User: How can a small helical binder grip a mostly helical surface where nonpolar patches lie among charges of both signs? The target is a MerR family transcriptional regulator from Nannocystis.

Target sequence: MSHESKGLPRFATPEEVDAAATRRAVEVFRSFPNVYVPAEQVAGAGGIEKLSLTDWVRAGLLPKPEGSGGRGNKSRYPLYAVTCASFVKGQREMGFSLAEIRPQLTVKFGKKIVELLAEPRQSRNDARKNRLDDA

Starting minibinder: MKEKLKKVREKIFKILEDFEENPDDIDALKEMLDELEEIKDELKKLRKEIKKMAKDGDEDVEELLPQARRIAIFMNDVIMLINLYYIYLRFAQ

Predicted complex (target, then binder):
């Protein structure tokens, strides 16, 4: 653990803290291989029932699952869905409503989440403004 | 109150720095997540107290609400990041 260096002035403001966290999250999503997990793990991470996952996906709180999660088929979520669900749970525990949490996720993963969820093999997403200026 | 928020933010940032130096040590990641859980409880209490004091009309404390919100976001981002690595490493076993 490095010693504290003057409270890290570049990250002292709330805006700088948010930017650093966003940059790190993007680095993590790019570094991990595509791994998929059962819906049960995502629901557990979010502290909700599995049935509620589709509501969270529709609300823009979670990435869209693979496997066309119809009745009788097991939906699988990308690994980072566990992380999104954990973030939502953590913010709910801090006292934020889902309506307050959604913009927090959208700012951090907005266009990137959409691109990650819907990305075809053609990967033409670099033209979408690169709103995560950390890339 | 402001100093307490600053100390919380500094604790979180130090954990992030430790993670960057050693992101592949699953035991260290677990320890970092345990530390973050304690920090989460501390921040939850601070945020509740700030909200109560601001509701009682303390204008100096009211300006801390946006800061506490941003620190909560930062904290949960770091938790999200470390938890992602921790879970991935367990699956890659």
């Amino acid at each position: 653990m490095s010693h504290e260096s003057k409270g890290l002035p570049r990250f002292a403001t709330p805006e700088e803290v948010d930017a650093a966290a966003t940059r790190r999250a993007v680095e993590v999503f790019r570094s991990f291989p595509n791994v998929y997990v059962p819906a049960e793990q995502v629901a557990g991470a979010g502290g909700i029932e599995k049935l509620s996952l589709t509501d969270w996906v529709r609300a823009g709180l979670l990435p869209k699952p693979e496997g066309s999660g119809g009745r009788g088929n097991k939906s699988r979520y990308p690994l980072y869905a566990v992380t999104c669900a954990s973030f939502v749970k953590g913010q709910r525990e801090m006292g934020f409503s889902l309506a307050e949490i959604r913009p927090q996720l959208t700012v951090k993963f907005g266009k990137k989440i959409v691109e990650l969820l819907a990305e075809p093999r053609q990967s033409r997403n670099d033209a979408r403004k690169n709103r995560l200026d950390d890339a | 109150m402001k100093e307490k928020l600053k100390k919380v933010r500094e604790k979180i940032f130090k954990i992030l720095e430790d993670f960057e130096e050693n992101p592949d040590d699953i035991d260290a990641l677990k320890e970092m997540l345990d530390e973050l859980e304690e920090i989460k409880d501390e921040l939850k209490k601070l945020r509740k107290e700030i909200k109560k004091m601001a509701k009682d009309g303390d204008e100096d404390v009211e300006e801390l609400l946006p800061q506490a919100r941003r620190i909560a976001i930062f904290m949960n981002d770091v938790i999200m990041l470390i938890n992602l690595y921790y879970i991935y490493l367990r699956f890659a076993q």

Model: It needs to cover nonpolar groups without stranding charges away from water or a partner. Every structure and every swap's effect here is inferred from computed predictions, not measured. Each variant is built on the best binder so far, called the template.

User: What comes of changing binder Glu17 to Ser and Gln67 to Lys?

Model: The starting binder has no reliable placement, so its contacts are unknown. This variant is predicted to bind more tightly and becomes the template. Neither new residue consistently touches the target, leaving the gain unexplained.

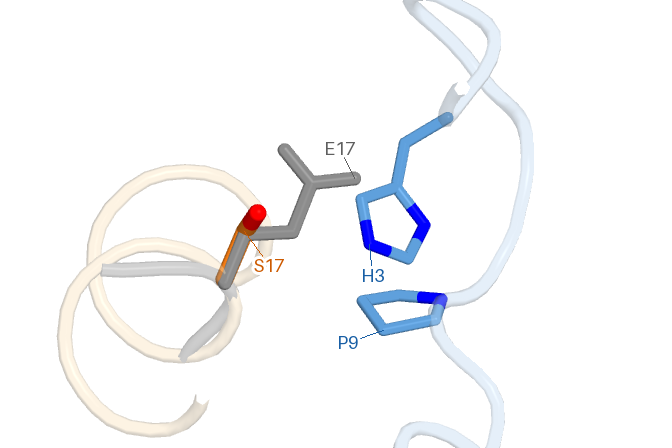
Glu17 to Ser near target His3 and Pro9, with the old side chain gray, the new one orange and target residues blue. Only one of the repeated predictions is pictured each time, with dashes for its possible hydrogen bonds; the discussion ignores those that don't recur across predictions.

User: What about Lys44 to Leu, Arg47 to Tyr and Tyr88 to Leu?

Model: Lys44 rests on target Glu93 and Met94, Arg47 hydrogen-bonds to Met94's backbone, and Tyr88 covers target Arg24, Val28, Ser31 and Phe32. Predicted binding is weaker. Leu44 and Tyr47 still touch Met94, while Leu88 meets target Phe32 and Leu79. Losing the hydrogen bond and the broad ring at 88 may both matter.

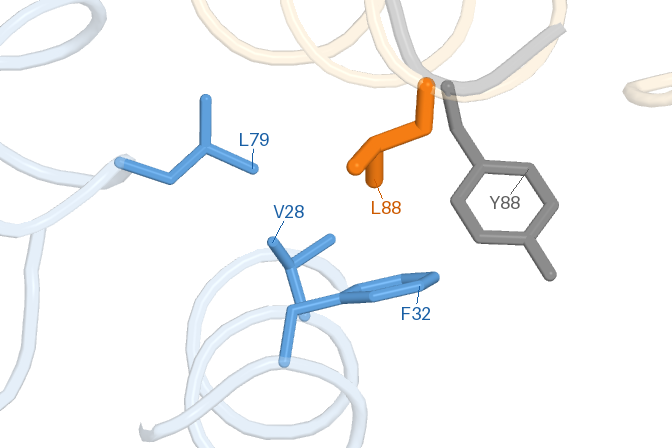
Tyr88 to Leu beside target Val28, Phe32 and Leu79.

User: And Asp77 to Tyr with Phe91 to Val?

Model: Asp77 forms a salt bridge with target Lys108, and Phe91 lies against target Phe32, Val35 and Leu79. The variant is predicted to bind far more weakly. It has no dependable placement, plausibly because a charge pair and nonpolar bulk disappear together.

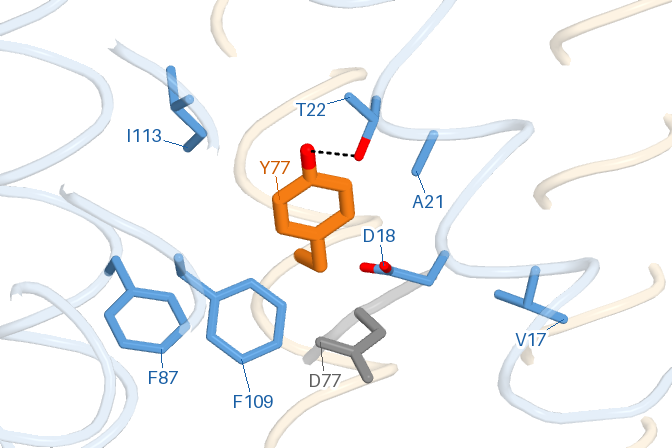
Asp77 to Tyr amid target Asp18, Phe87 and Phe109.

User: How do Glu20 to Asp and Tyr85 to Phe fare?

Model: Glu20 touches target Phe11 and hydrogen-bonds to its backbone; Tyr85 leans on target Arg24. The pair is predicted to bind more weakly, with its docking uncertain. A shorter acid may not reach the backbone, or the tyrosine hydroxyl may be useful.

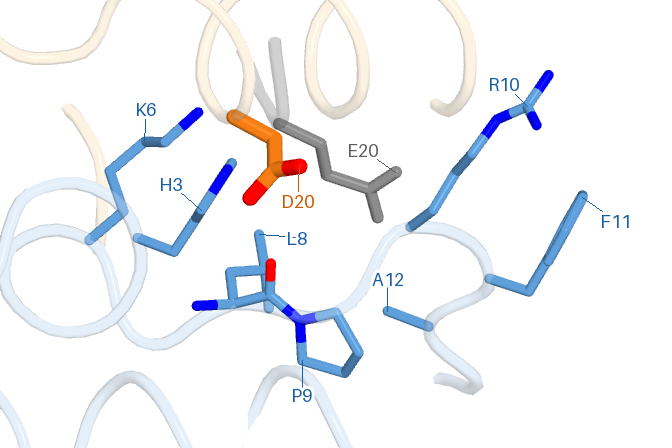
Glu20 to Asp near target Pro9, Arg10 and Phe11.

User: Suppose the swaps are Arg9 to Phe and Ala72 to Arg.

Model: Arg9 has no regular partner, and Ala72 sits against target Met94. Binding is expected to weaken. Phe9 reaches target Phe11 and Arg72 hydrogen-bonds to target Glu93's backbone, but the binder moves and its Glu20 leaves Phe11. The new contacts apparently fail to repay that rearrangement.

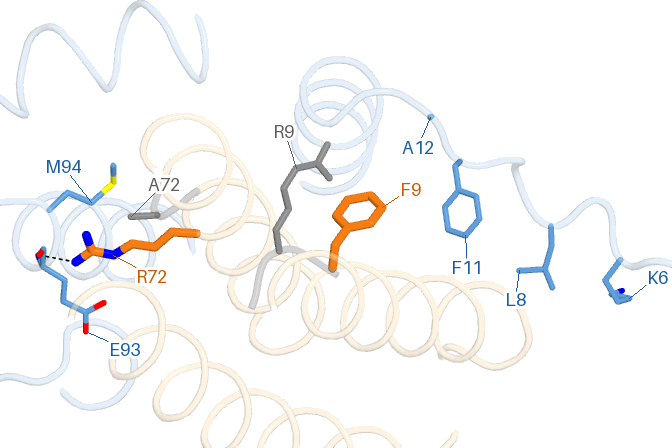
Ala72 to Arg and Arg9 to Phe, with target Phe11, Glu93 and Met94.

User: What happens with Glu20 to His and Tyr88 to Leu?

Model: Glu20 holds the backbone of target Phe11, and Tyr88 covers the patch around target Val28 and Phe32. Predicted binding falls sharply, and no trustworthy arrangement emerges. Disturbing two separate contact regions at once may be the cause.

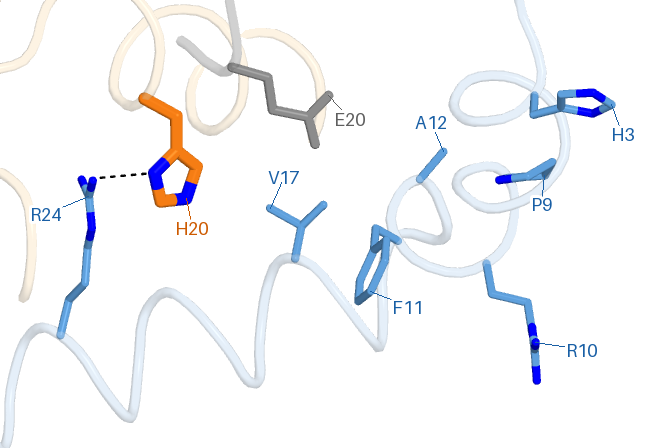
Glu20 to His near target Arg10, Phe11 and Ala12.

User: And Arg69 to Glu with Phe74 to Thr?

Model: Arg69 touches target Phe96, while Phe74 covers target Pro14 and Val17. This variant is predicted to bind much more weakly. It cannot be placed reliably, and the charge reversal, the lost ring or both could be responsible.

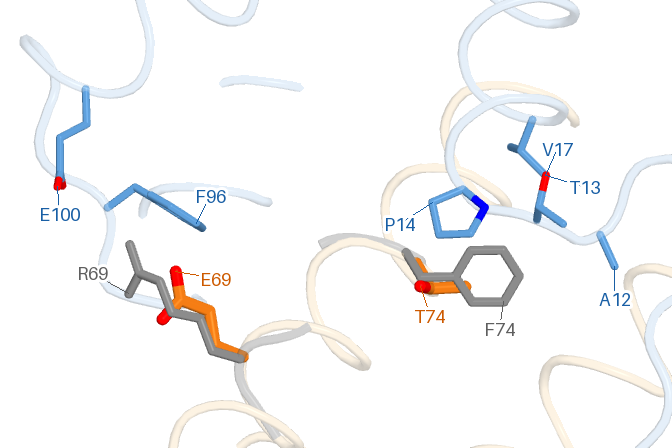
Phe74 to Thr and Arg69 to Glu, with target Pro14, Val17, Phe96 and Glu100.

User: What if Glu20 to Trp accompanies Asp77 to Tyr?

Model: These acids engage the target's Phe11 backbone and Lys108, respectively. The prediction is weaker binding. In a shifted complex, Trp20 lies on target Ala20 and Ala21, Tyr77 only grazes target Phe87, and binder Phe74 loses its partners. The added rings seem a poor trade for the salt bridge and existing packing.

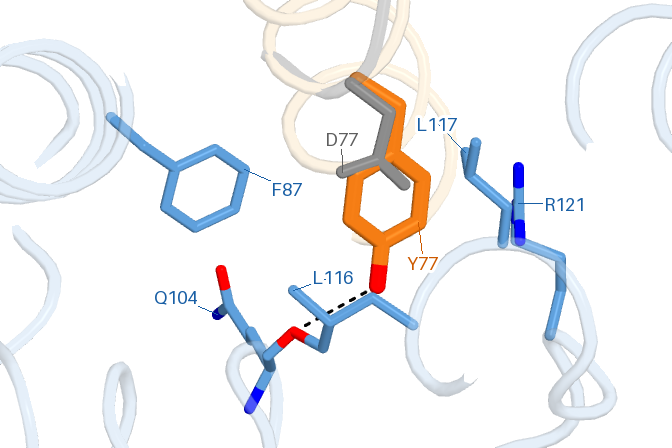
Asp77 to Tyr near target Phe87 and Gln104.

User: How about Glu20 to Gln and Phe74 to Glu?

Model: Glu20 meets target Phe11, and Phe74 spans target Pro14 and Val17. The variant is predicted to bind more weakly. Gln20 keeps Phe11 and hydrogen-bonds to target Pro9's backbone, but Glu74 retains only Pro14. A carboxylate probably suits that nonpolar patch poorly.

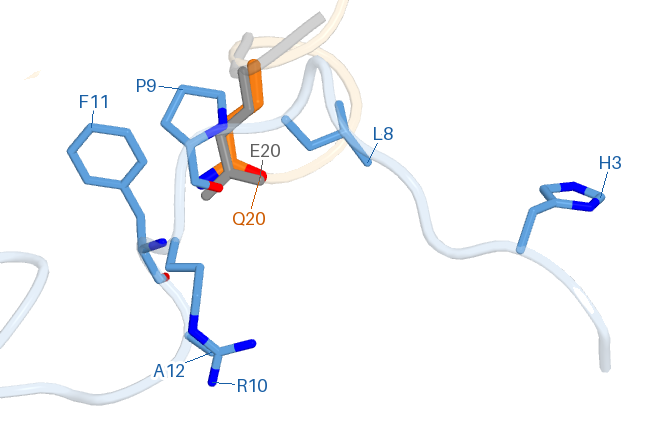
Glu20 to Gln beside target Pro9 and Phe11.

User: What do Asn76 to His and Tyr88 to Phe do?

Model: Asn76 touches target Gly90 and hydrogen-bonds to the target's Gln91 and Phe87 backbone; Tyr88 covers the target's Val28 patch. Modelled binding weakens. The binder shifts, His76 keeps only Gly90, and Phe88 touches target Arg24, Ser31 and Phe32 but misses Val28. The amide's lost hydrogen bonds are a plausible cost.

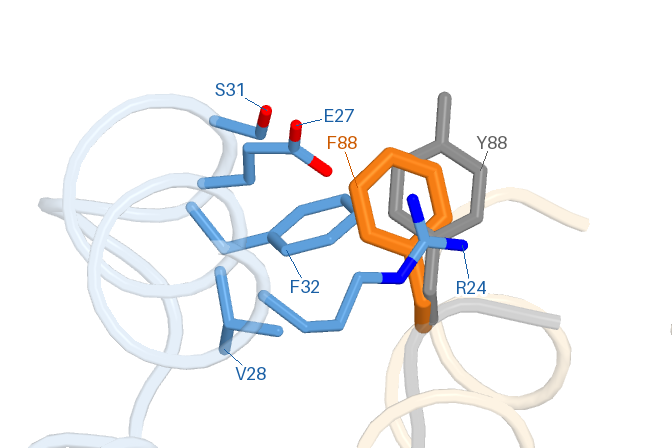
Tyr88 to Phe beside target Arg24, Val28, Ser31 and Phe32.

User: Consider Lys40 to Leu, Val78 to Leu and Phe91 to Trp.

Model: Lys40 pairs with target Glu93, Val78 touches target Val17, and Phe91 nestles against target Phe32, Val35 and Leu79. Far weaker binding is predicted, with no clear docking. The swaps remove a salt bridge, and the larger side chains may crowd the interface.

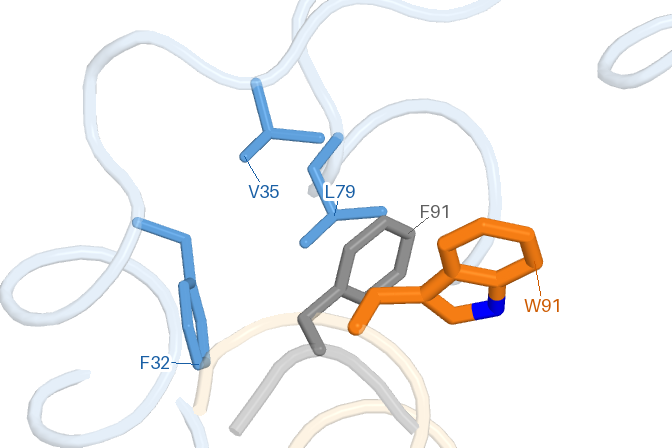
Phe91 to Trp against target Phe32, Val35 and Leu79.

User: And Phe13 to Leu, Arg47 to Trp and Asn76 to Tyr?

Model: Phe13 brushes target Ala12, Arg47 bonds to target Met94's backbone, and Asn76 bonds to target Phe87 and Gln91. This combination is predicted to bind more weakly. The binder moves, Leu13 finds target Val17, and Trp47 keeps the backbone bond while adding target Phe96. Tyr76 touches only target Gly90, again suggesting that a ring replaces this amide poorly.

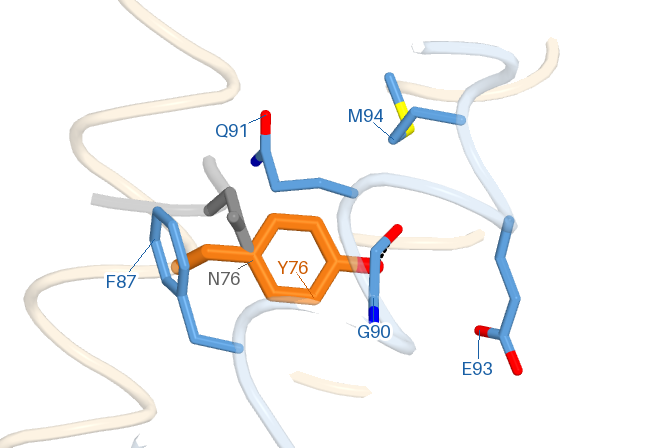
Asn76 to Tyr beside target Phe87, Gly90 and Gln91.

User: What about Phe13 to Tyr and Lys44 to Arg?

Model: Phe13 skims target Ala12, and Lys44 lies against target Glu93 and Met94. The variant is predicted to bind more tightly, so both swaps enter the template. Tyr13 hydrogen-bonds to Ala12's backbone, and Arg44 forms a salt bridge with Glu93 while keeping Met94. Either could help, since each adds a polar link while preserving the side chain's character.

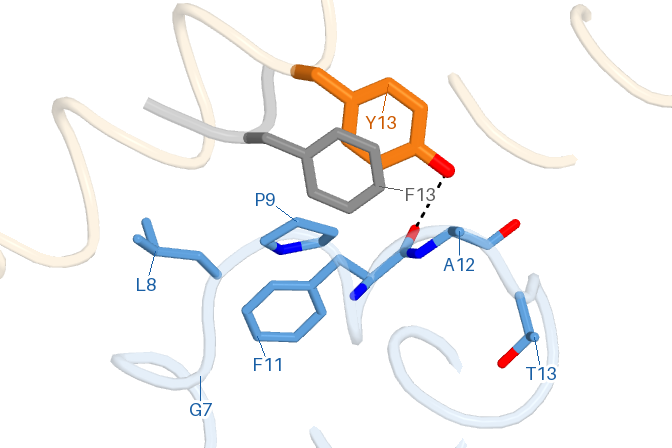
Phe13 to Tyr near target Phe11, Ala12 and Thr13.

User: How do Arg44 to Gln and Val78 to Glu compare?

Model: Arg44 pairs with target Glu93, while Val78 just reaches target Val17. Predicted binding drops steeply, leaving no credible placement. Likely costs are the broken salt bridge and a new charge beside a nonpolar residue.

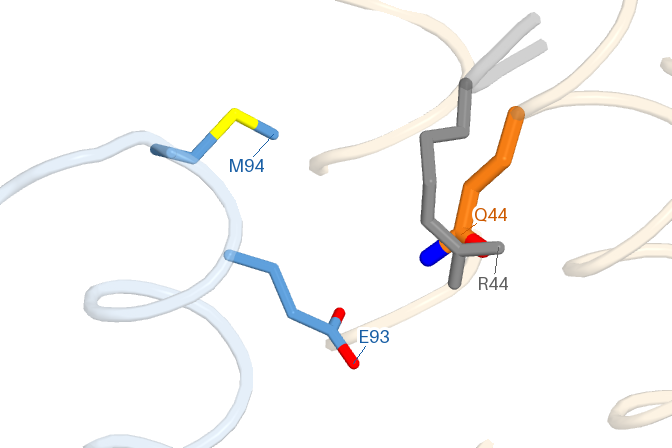
Arg44 to Gln beside target Glu93 and Met94.

User: Take Leu43 to Ala, Asp77 to Ala and Phe91 to Ile.

Model: On the target, Leu43 contacts Met94, Asp77 pairs with Lys108, and Phe91 covers Phe32, Val35 and Leu79. The variant is predicted to bind far more weakly, and its position is unresolved. Reduced packing and the missing acid could each contribute.

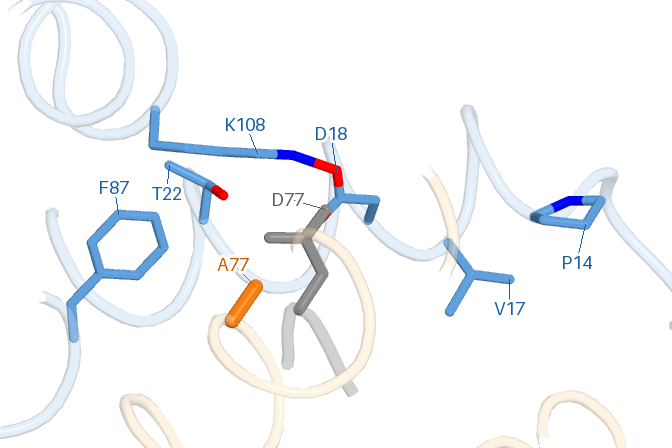
Asp77 to Ala near target Asp18 and Lys108.

User: What follows from Tyr13 to Ile, Glu20 to Gln and Phe91 to Leu?

Model: Tyr13 bonds to target Ala12, Glu20 touches target Phe11, and Phe91 occupies the same nonpolar patch. Weaker binding is expected. Gln20 hydrogen-bonds to the target backbone at Leu8 and Pro9, but Ile13 has no lasting contact and Leu91 keeps only target Phe32. Those losses seem to outweigh the new bonds.

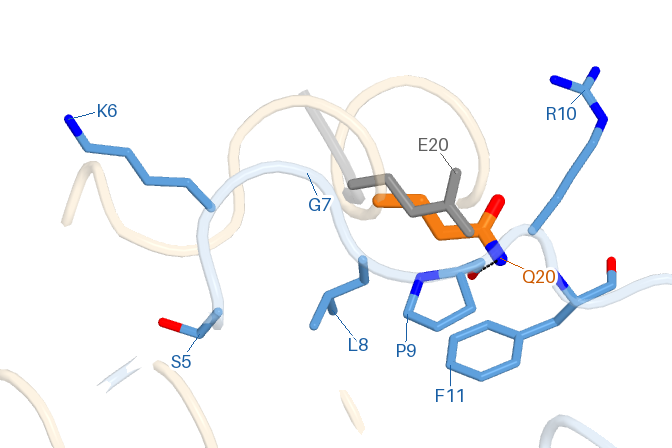
Glu20 to Gln beside target Leu8, Pro9 and Phe11.

User: And Leu43 to His, Ile87 to Ala and Tyr88 to Phe?

Model: Leu43 touches target Met94, Ile87 meets target Leu79, and Tyr88 covers target Arg24, Val28 and Phe32. This variant is predicted to bind far more tightly and becomes the template. The binder repositions: Ala87 meets target Gln41 and Val82, Phe88 lies on target Phe32 and Leu79, and His43 has no stable partner. Binder Glu37 also gains a salt bridge with target Lys89.

A smaller residue at 87 may let the helix settle differently. Phe88 also appears in an earlier variant with weaker predicted binding, so context seems to matter, and no single swap can take the credit.

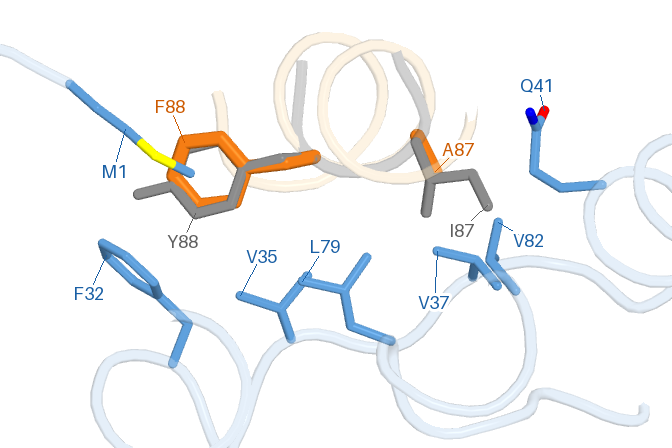
Tyr88 to Phe and Ile87 to Ala, with target Phe32, Gln41, Leu79 and Val82.

User: What about Arg70 to Asn and Leu84 to Ser?

Model: Arg70 lightly touches target Glu15, and Leu84 sits among target Ala25, Val28 and Leu79. The pair is predicted to bind more weakly. Asn70 has no persistent contact, while Ser84 keeps Val28 and hydrogen-bonds to target Thr83. That bond probably cannot replace leucine's nonpolar packing.

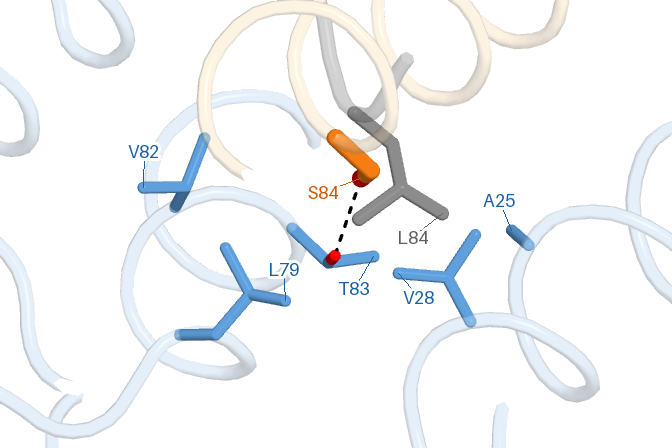
Leu84 to Ser amid target Ala25, Val28, Leu79 and Thr83.

User: Which design comes out best overall?

Model: It is the template carrying Tyr13, Ser17, His43, Arg44, Lys67, Ala87 and Phe88. It is predicted to bind far more tightly than the start, with a confidently modelled interface.

Final sequence: MKEKLKKVREKIYKILSDFEENPDDIDALKEMLDELEEIKDEHRKLRKEIKKMAKDGDEDVEELLPKARRIAIFMNDVIMLINLYYAFLRFAQ

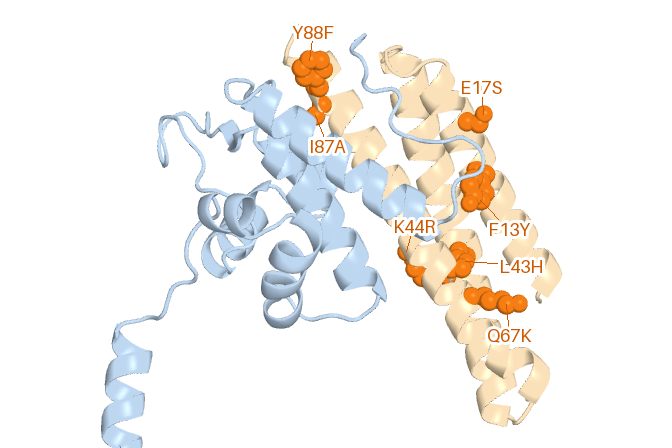
The final complex, with the target pale blue, the binder pale orange and side chains that differ from the start as orange spheres.

User: So what does this target want from a binder?

Model: The predictions favor a largely nonpolar face on the binder's third helix. Phe74 covers target Pro14 and Val17, Met80 reaches target Ala21 and Phe109, and Leu84 fills the space by target Ala25, Val28 and Leu79. Small Ala87 accompanies aromatic Phe88 and Phe91, the latter now against target Val37, Pro38 and Gln41.

Polar partners surround that face. Binder Asp77, Glu37, Lys40 and Glu21 pair with target Lys108, Lys89, Glu93 and Arg10, respectively. Binder Tyr13, Asn83, Tyr85 and Arg90 hydrogen-bond to the target's Ala12 backbone, Ser86, Arg24 and Gln41, in that order.

Because the swaps come in groups, lessons about single positions remain inferences. The predictions favor keeping the acid at binder position 77, the amide at 76 and phenylalanine at 91, and avoiding polar replacements at 74, 78 and 84, or added bulk that gains one contact by displacing others.